# Side-chain changes in a minibinder against an EthD domain protein

The binder covered a surface of helices and loops that mixes aromatic rings with acidic and basic side chains. The target was an EthD domain-containing protein from Spirosomataceae, and the binder was a helical protein of 65 residues. All structures and binding changes were predicted computationally, and none was confirmed by measurement.

Target: MDNFDKGVWNRLYYEGQHIAAELQPRLPGCRRRWAAIYKAGPTHPLSPWGEATYKYSVLAFELSEDLVDEYFSEEDKQNQVQIFAGSEADLIGILREQAIDPSLFTYPWKCDYPL

Starting binder: GKLSPEELRRKYRREFRKAAKEILDIAHDKGLRELVYEIDKQYAEQEPTEEDVERIKKVLEELKQ

The predicted pose of the binder on its target:
């Protein structure tokens, strides 16, 4: 079922470190697009925000190709999507709905993830 | 010619991330987990300083030795 590379999944699930995939951009031109999956961390015992109400978040966006590995601002991100998942099953459903193949996920530096 | 502040920020980020990627590739393949952890935390830095760039380039040079 899960087509994540085992090491990549372990980075997210056991180590709590985000993973990323390069996608096809939605807009024409010299653009690149990524998705990243972040795991919600444990809440700090004294945190005023309380426990997280989600387990994972998926963030996807595009940048002009010439901004990759350079300084950019929030305004430079285009076609941004952020979706929250309460479980692994919800996460897989989100990826399916977004047409994102889990096997595309890798370590952020291996796909030039800009964040 | 002299670079503007924005041009310098772009240059520093580009150079920093290039060096960080090389370190991470080498360190990950060699199983150097502490180094991977340390550099991974820094990879997302949006505004590395000139000092940050020089420091990480030195780490890369030492790793290649």
């Amino acid at each position: 079922m899960d087509n994540f590379d085992k090491g990549v999944w372990n980075r997210l699930y056991y180590e709590g470190q985000h993973i990323a995939a390069e996608l096809q951009p939605r807009l024409p031109g010299c653009r690149r697009r990524w998705a990243a999956i972040y795991k919600a961390g444990p809440t700090h015992p004294l945190s005023p925000w309380g426990e997280a109400t989600y387990k994972y978040s998926v963030l996807a966006f595009e940048l002009s190709e010439d901004l990759v590995d350079e300084y950019f601002s929030e305004e430079d991100k285009q076609n941004q999507v952020q979706i929250f998942a309460g479980s692994e099953a919800d996460l897989i459903g989100i990826l399916r709905e977004q047409a994102i193949d889990p096997s595309l996920f890798t370590y952020p530096w291996k796909c030039d993830y800009p964040l | 010619g002299k670079l503007s502040p924005e041009e310098l920020r772009r240059k520093y980020r580009r150079e920093f991330r290039k060096a960080a990627k090389e370190i991470l590739d080498i360190a990950h393949d060699k199983g150097l987990r502490e180094l991977v952890y340390e550099i991974d935390k820094q990879y997302a830095e949006q505004e590395p300083t000139e000092e940050d760039v020089e420091r990480i380039k030195k780490v890369l040079e030492e790793l290649k030795q």

Each design was made from, and compared with, the best one so far, called the reference. Residues belong to the binder unless assigned to the target.

## Arg13→Trp + Gln46→Tyr

Arg13→Trp + Gln46→Tyr impaired predicted binding and left no reliable pose. Arg13, in helix 1, had hydrogen-bonded to the backbone of target Glu70 and Pro114, which tryptophan is poorly equipped to reproduce. Loop residue Gln46 had only grazed the target. Either change could have been responsible.

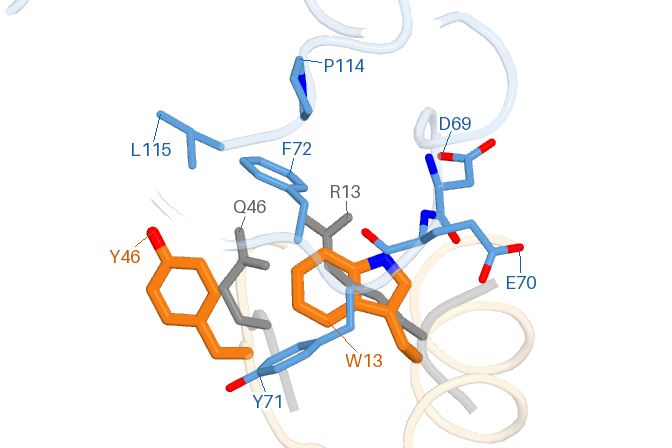
Arg13→Trp + Gln46→Tyr near target Glu70, Tyr71 and Pro114, with old side chains gray, new ones orange and target residues blue. In every panel, a dashed line is a polar contact in that particular model; the text goes by what most predictions agree on, which may be fewer bonds.

## Leu24→Val

With Leu24→Val, computed affinity fell sharply, and the binder could not be placed with confidence. Leu24, in helix 1, had rested against target Trp109. The shorter valine probably could not reach the ring as well.

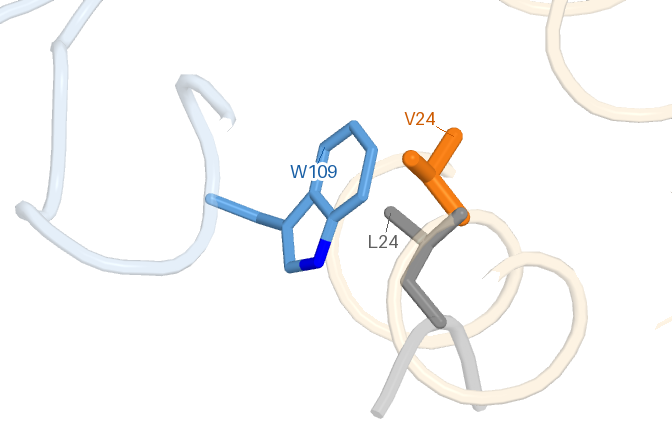
Leu24→Val beside target Trp109.

## Arg14→Val + Ala44→Gly

Arg14→Val + Ala44→Gly was expected to make binding neither stronger nor weaker, and was not kept. Val14, in helix 1, touched target Glu70 but lacked the salt bridge to it. Arg10 formed one instead, perhaps compensating. Loop position 44 skimmed target Leu115 before and after.

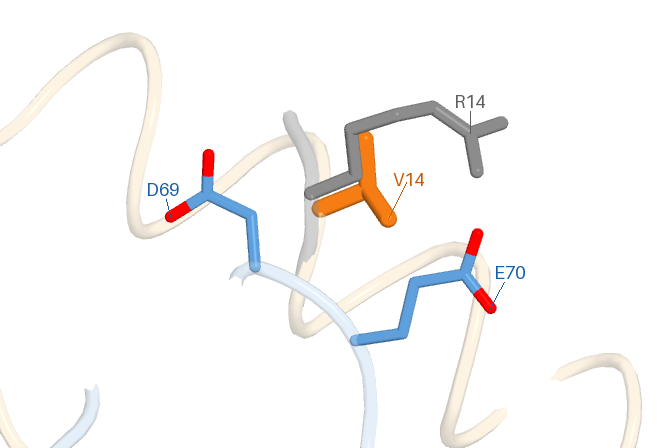
Arg14→Val with target Asp69 and Glu70.

## Asp40→Pro

Asp40→Pro reduced predicted affinity, and the pose became uncertain. The change removed a salt bridge from helix 2 to target Arg11. Proline, which has no backbone amide hydrogen, may also have distorted the helix.

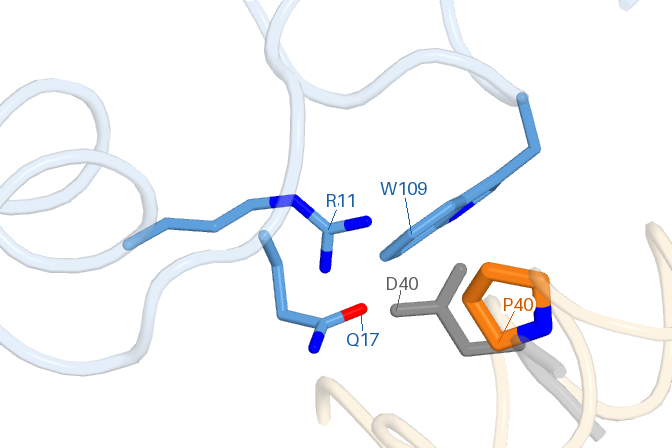
Asp40→Pro near target Arg11, Gln17 and Trp109.

## Gln46→Met

Carrying Gln46→Met, the binder was modelled to bind far more tightly, and this design became the reference. Where glutamine had made glancing contact, methionine packed against target Tyr71 and Phe72. Its flexible, nonpolar chain plausibly suited these rings better than an amide did. Arg33 also gained a salt bridge to target Glu15.

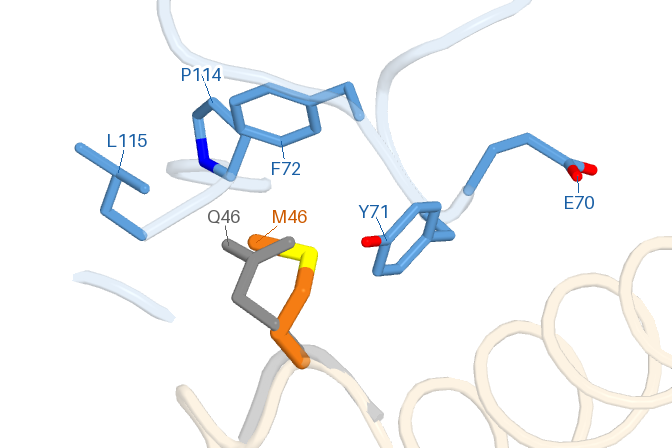
Gln46→Met with target Tyr71, Phe72 and Leu115.

## Arg33→Tyr + Asp40→Leu + Glu47→Gln

The Arg33→Tyr + Asp40→Leu + Glu47→Gln variant was predicted to associate much less readily and had no dependable pose. It removed the helix 2 charges that paired with target Glu15 and Arg11, and altered a loop residue lying against target Tyr71. Losing the salt bridges was a plausible cause, although no change was isolated.

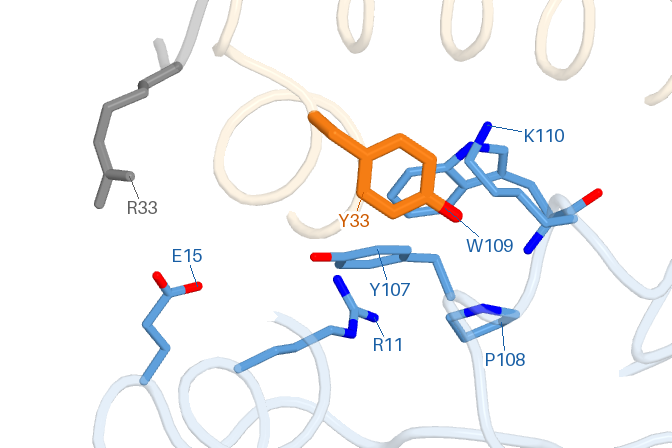
Arg33→Tyr, overlaid on the earlier pose, near target Arg11, Glu15 and Trp109.

## Ala44→Gly

Ala44→Gly, now made alone, improved predicted binding and was carried forward. Alanine had packed against target Leu115 in the reference, whereas glycine hardly met it, so the contacts did not explain the gain. Glycine may have let the loop carrying Met46 settle more easily.

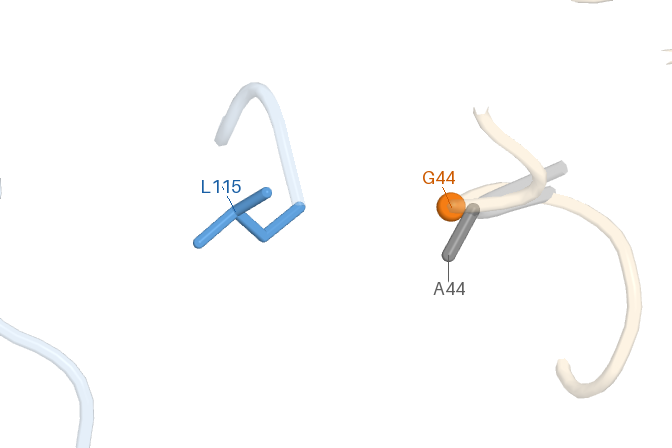
Ala44→Gly beside target Leu115.

## Arg13→Asn + Asp40→Leu

With Arg13→Asn + Asp40→Leu, expected affinity dropped steeply, and no convincing complex emerged. Asparagine was probably too short to span the target backbone sites at Glu70 and Pro114, and leucine could not pair with target Arg11.

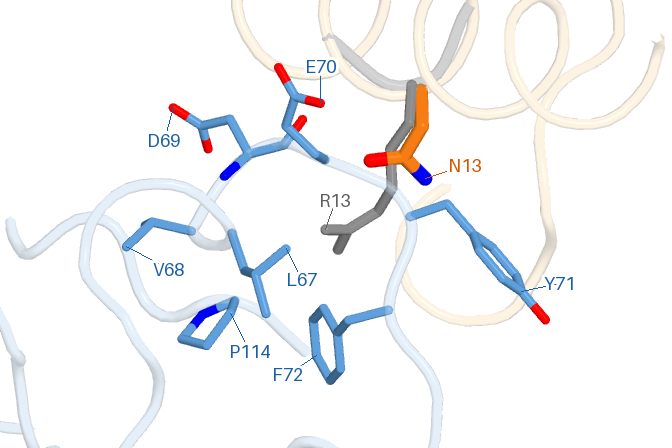
Arg13→Asn, overlaid on the earlier pose, with target Asp69, Glu70 and Pro114.

## Asp40→Ser + Tyr43→Trp

Asp40→Ser + Tyr43→Trp was expected to make binding stronger, and both helix 2 changes entered the reference. Ser40 traded the salt bridge for hydrogen bonds to target Arg11 and Gln17, and touched target Trp109. Tyr43 had packed against that same tryptophan; the larger Trp43 also reached target Pro108 and Asp112 and hydrogen-bonded to the backbone of target Tyr113. Val36 and Tyr37 gained contacts too. A small residue may have made room for a large neighbor, but their contributions were not separated.

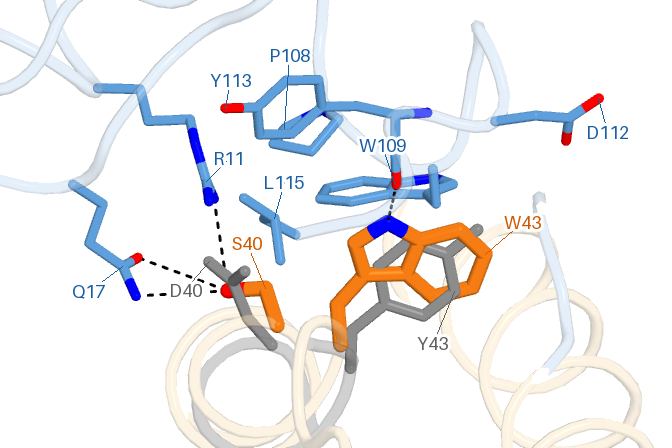
Asp40→Ser + Tyr43→Trp with target Arg11, Gln17, Trp109 and Tyr113.

## Arg10→Lys + Gly44→Ile

Arg10→Lys + Gly44→Ile greatly reduced computed affinity and left the placement unresolved. Arg10, in helix 1, had formed a salt bridge with target Glu70. Lysine kept the charge, so the cause may have been its different geometry or a branched side chain restricting the loop at 44.

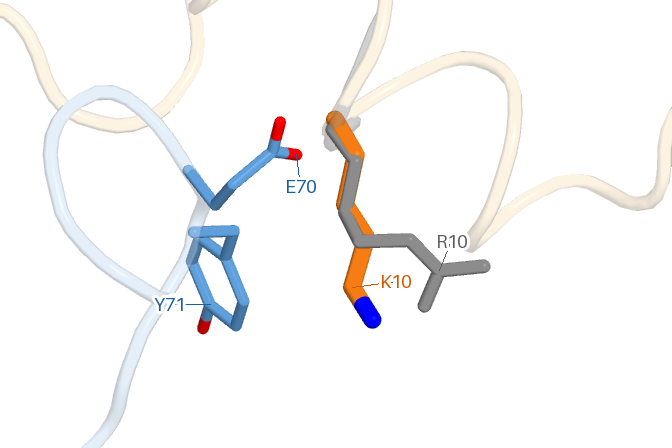
Arg10→Lys near target Glu70 and Tyr71.

## Arg9→Ile + Arg13→Lys + Ser40→Ala

Given Arg9→Ile + Arg13→Lys + Ser40→Ala, the binder was predicted to bind far more loosely, without a trustworthy pose. Arg9, in helix 1, had lain against target Tyr71, and Arg13 had hydrogen-bonded to the backbone of target Val68, Glu70 and Pro114. Lysine lacks the broad guanidinium group suited to such bridging, and alanine lacks the serine hydroxyl; either loss could have mattered.

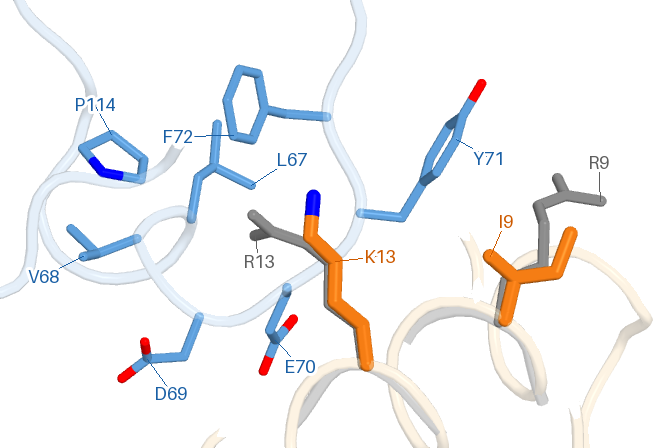
Arg9→Ile + Arg13→Lys, overlaid on the earlier pose, near target Val68, Glu70, Tyr71 and Pro114.

## Arg13→Tyr + Lys21→Asn + Gly44→Met

The Arg13→Tyr + Lys21→Asn + Gly44→Met variant was computed to associate far less readily, and its position was uncertain. It replaced the backbone-binding arginine, removed the helix 1 charge that paired with target Asp112, and added bulk to the loop. Any of these could have contributed.

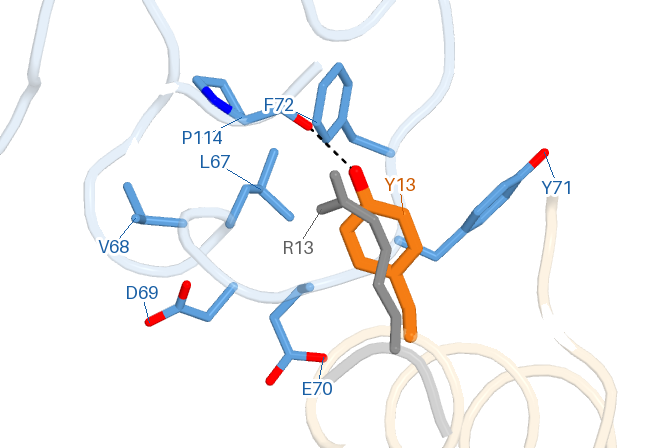
Arg13→Tyr with target Val68, Glu70 and Pro114.

## Tyr12→Asn

Tyr12→Asn did not appreciably move predicted binding and was set aside. Neither residue at this helix 1 position made persistent contact with the target.

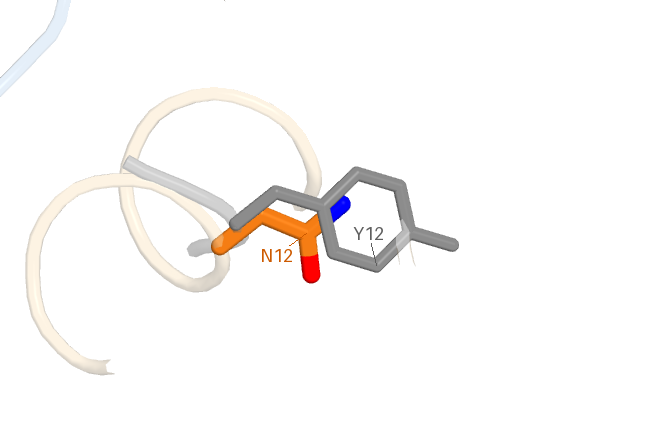
Tyr12→Asn, with no target residue close enough to draw.

## Arg14→Asn + Tyr37→Arg

With Arg14→Asn + Tyr37→Arg, modelled affinity held roughly steady, and the reference stood. Asn14 kept a backbone hydrogen bond with target Asp69 but lost the salt bridge to target Glu70, which again appeared dispensable. In helix 2, Arg37 only brushed target Gln17, against which tyrosine had packed.

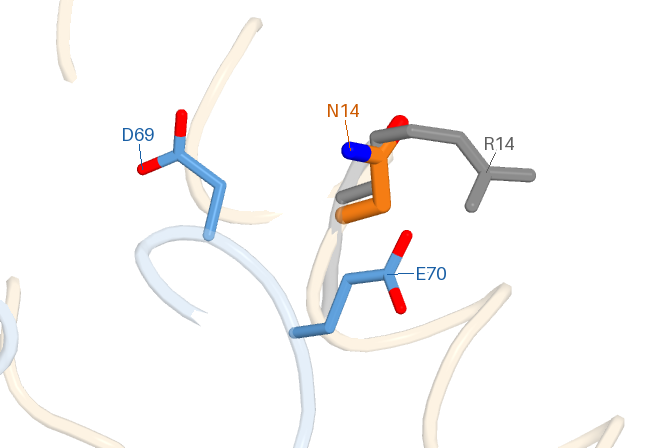
Arg14→Asn with target Asp69 and Glu70.

## Asp52→Glu

Asp52→Glu was expected to leave binding about the same, and was not retained. This helix 3 position kept its charge and had no lasting target contact in either form.

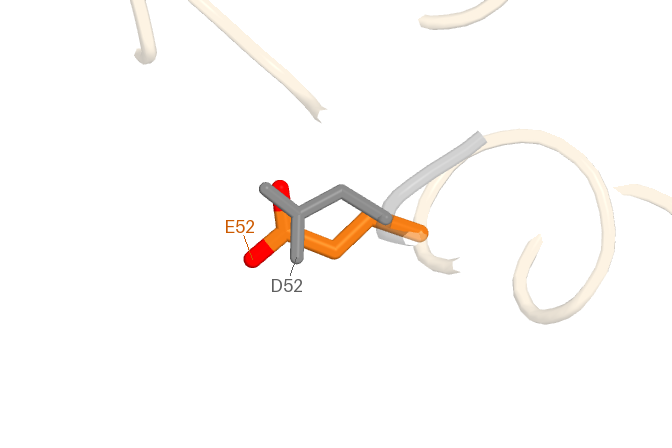
Asp52→Glu, with no target residue in drawing range.

## Leu24→Phe + Asp25→Leu

Leu24→Phe + Asp25→Leu severely reduced predicted affinity, and no credible pose remained. Phenylalanine may have crowded target Trp109, which, together with the valine result, would suggest a close fit for leucine. However, the loss of the neighboring salt bridge from Asp25 to target Lys110 could equally have been responsible.

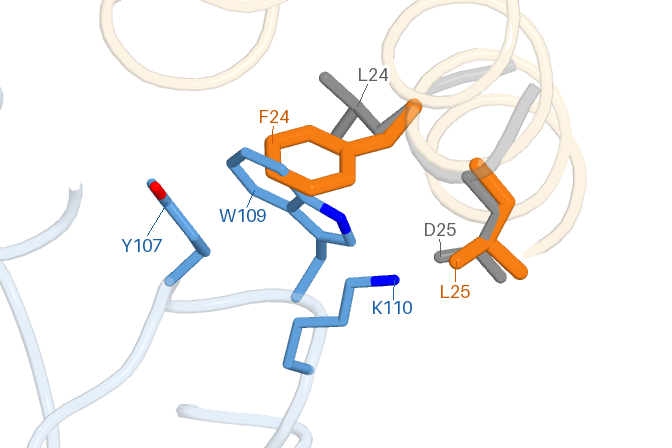
Leu24→Phe + Asp25→Leu, overlaid on the earlier pose, with target Tyr107, Trp109 and Lys110.

## Ser40→Glu + Trp43→Tyr + Glu47→Asn

With Ser40→Glu + Trp43→Tyr + Glu47→Asn, the binder was modelled to bind much more loosely. Glu40 restored a salt bridge to target Arg11 but lacked the hydrogen bond to target Gln17. Tyr43 retained only the contact with target Trp109, while Asn47 still lay against target Tyr71. Arg10, Arg13 and Arg17 also lost polar contacts. The restored charge pair apparently could not offset these losses.

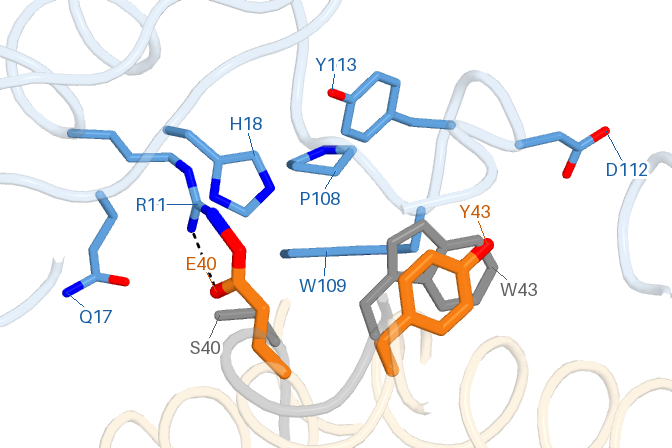
Ser40→Glu + Trp43→Tyr with target Arg11, Gln17, Trp109 and Tyr113.

## Ile23→Val + His28→Phe + Glu34→Lys

The Ile23→Val + His28→Phe + Glu34→Lys variant was predicted to associate more readily and became the reference. In helix 1, Phe28 kept histidine's contacts with target Tyr107 and Trp109 and added target Lys110. A more hydrophobic ring plausibly suited this aromatic patch, and Met46 also reached target Leu115. Positions 23 (helix 1) and 34 (helix 2) had no stable target contact, but indirect effects could not be excluded.

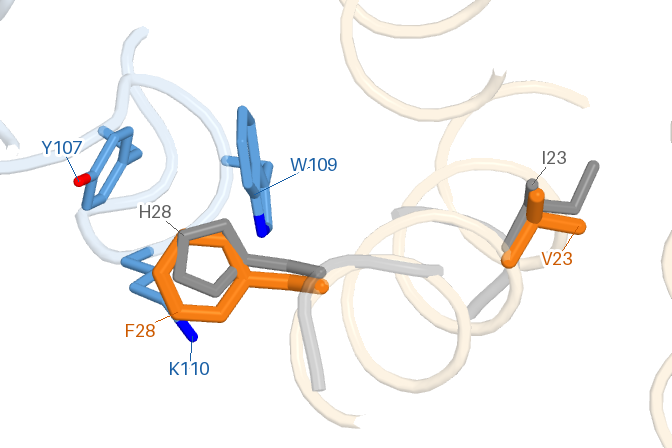
Ile23→Val + His28→Phe near target Tyr107, Trp109 and Lys110.

## The resulting binder and the target's preferences

This last design was the best overall, with a confidently modelled interface and far stronger predicted binding than the start. It carried Ile23→Val + His28→Phe + Glu34→Lys + Asp40→Ser + Tyr43→Trp + Ala44→Gly + Gln46→Met.

Final binder: GKLSPEELRRKYRREFRKAAKEVLDIAFDKGLRKLVYEISKQWGEMEPTEEDVERIKKVLEELKQ

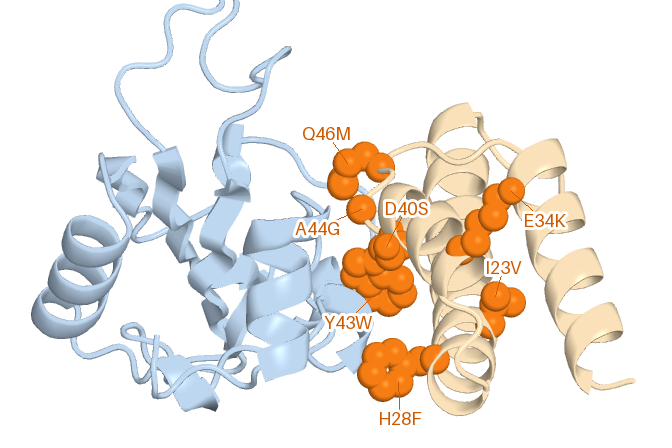
The final complex, with the target pale blue, the binder pale orange and side chains that differ from the start as orange spheres.

The predictions favored nonpolar packing on two aromatic patches. Leu24, Phe28, Val36 and Trp43 surrounded target Trp109, with a small, hydrogen-bonding serine at 40 alongside. Met46 covered target Tyr71 and Phe72, and glycine was preferred at nearby 44.

The favored designs also kept their charged contacts: Arg13 bound the target backbone at Val68, Glu70 and Pro114, while Arg17, Lys21 and Asp25 paired with target Asp69, Asp112 and Lys110, respectively. Every design that replaced Arg13 fared worse, although each carried other changes. Positions 12, 14, 37 and 52 tolerated the replacements tried.

The predictions argued most directly against valine at 24 and proline at 40. On evidence from combined changes only, they also disfavored leucine at 40, bulky residues at 44, and the loss of Asp25 or Trp43.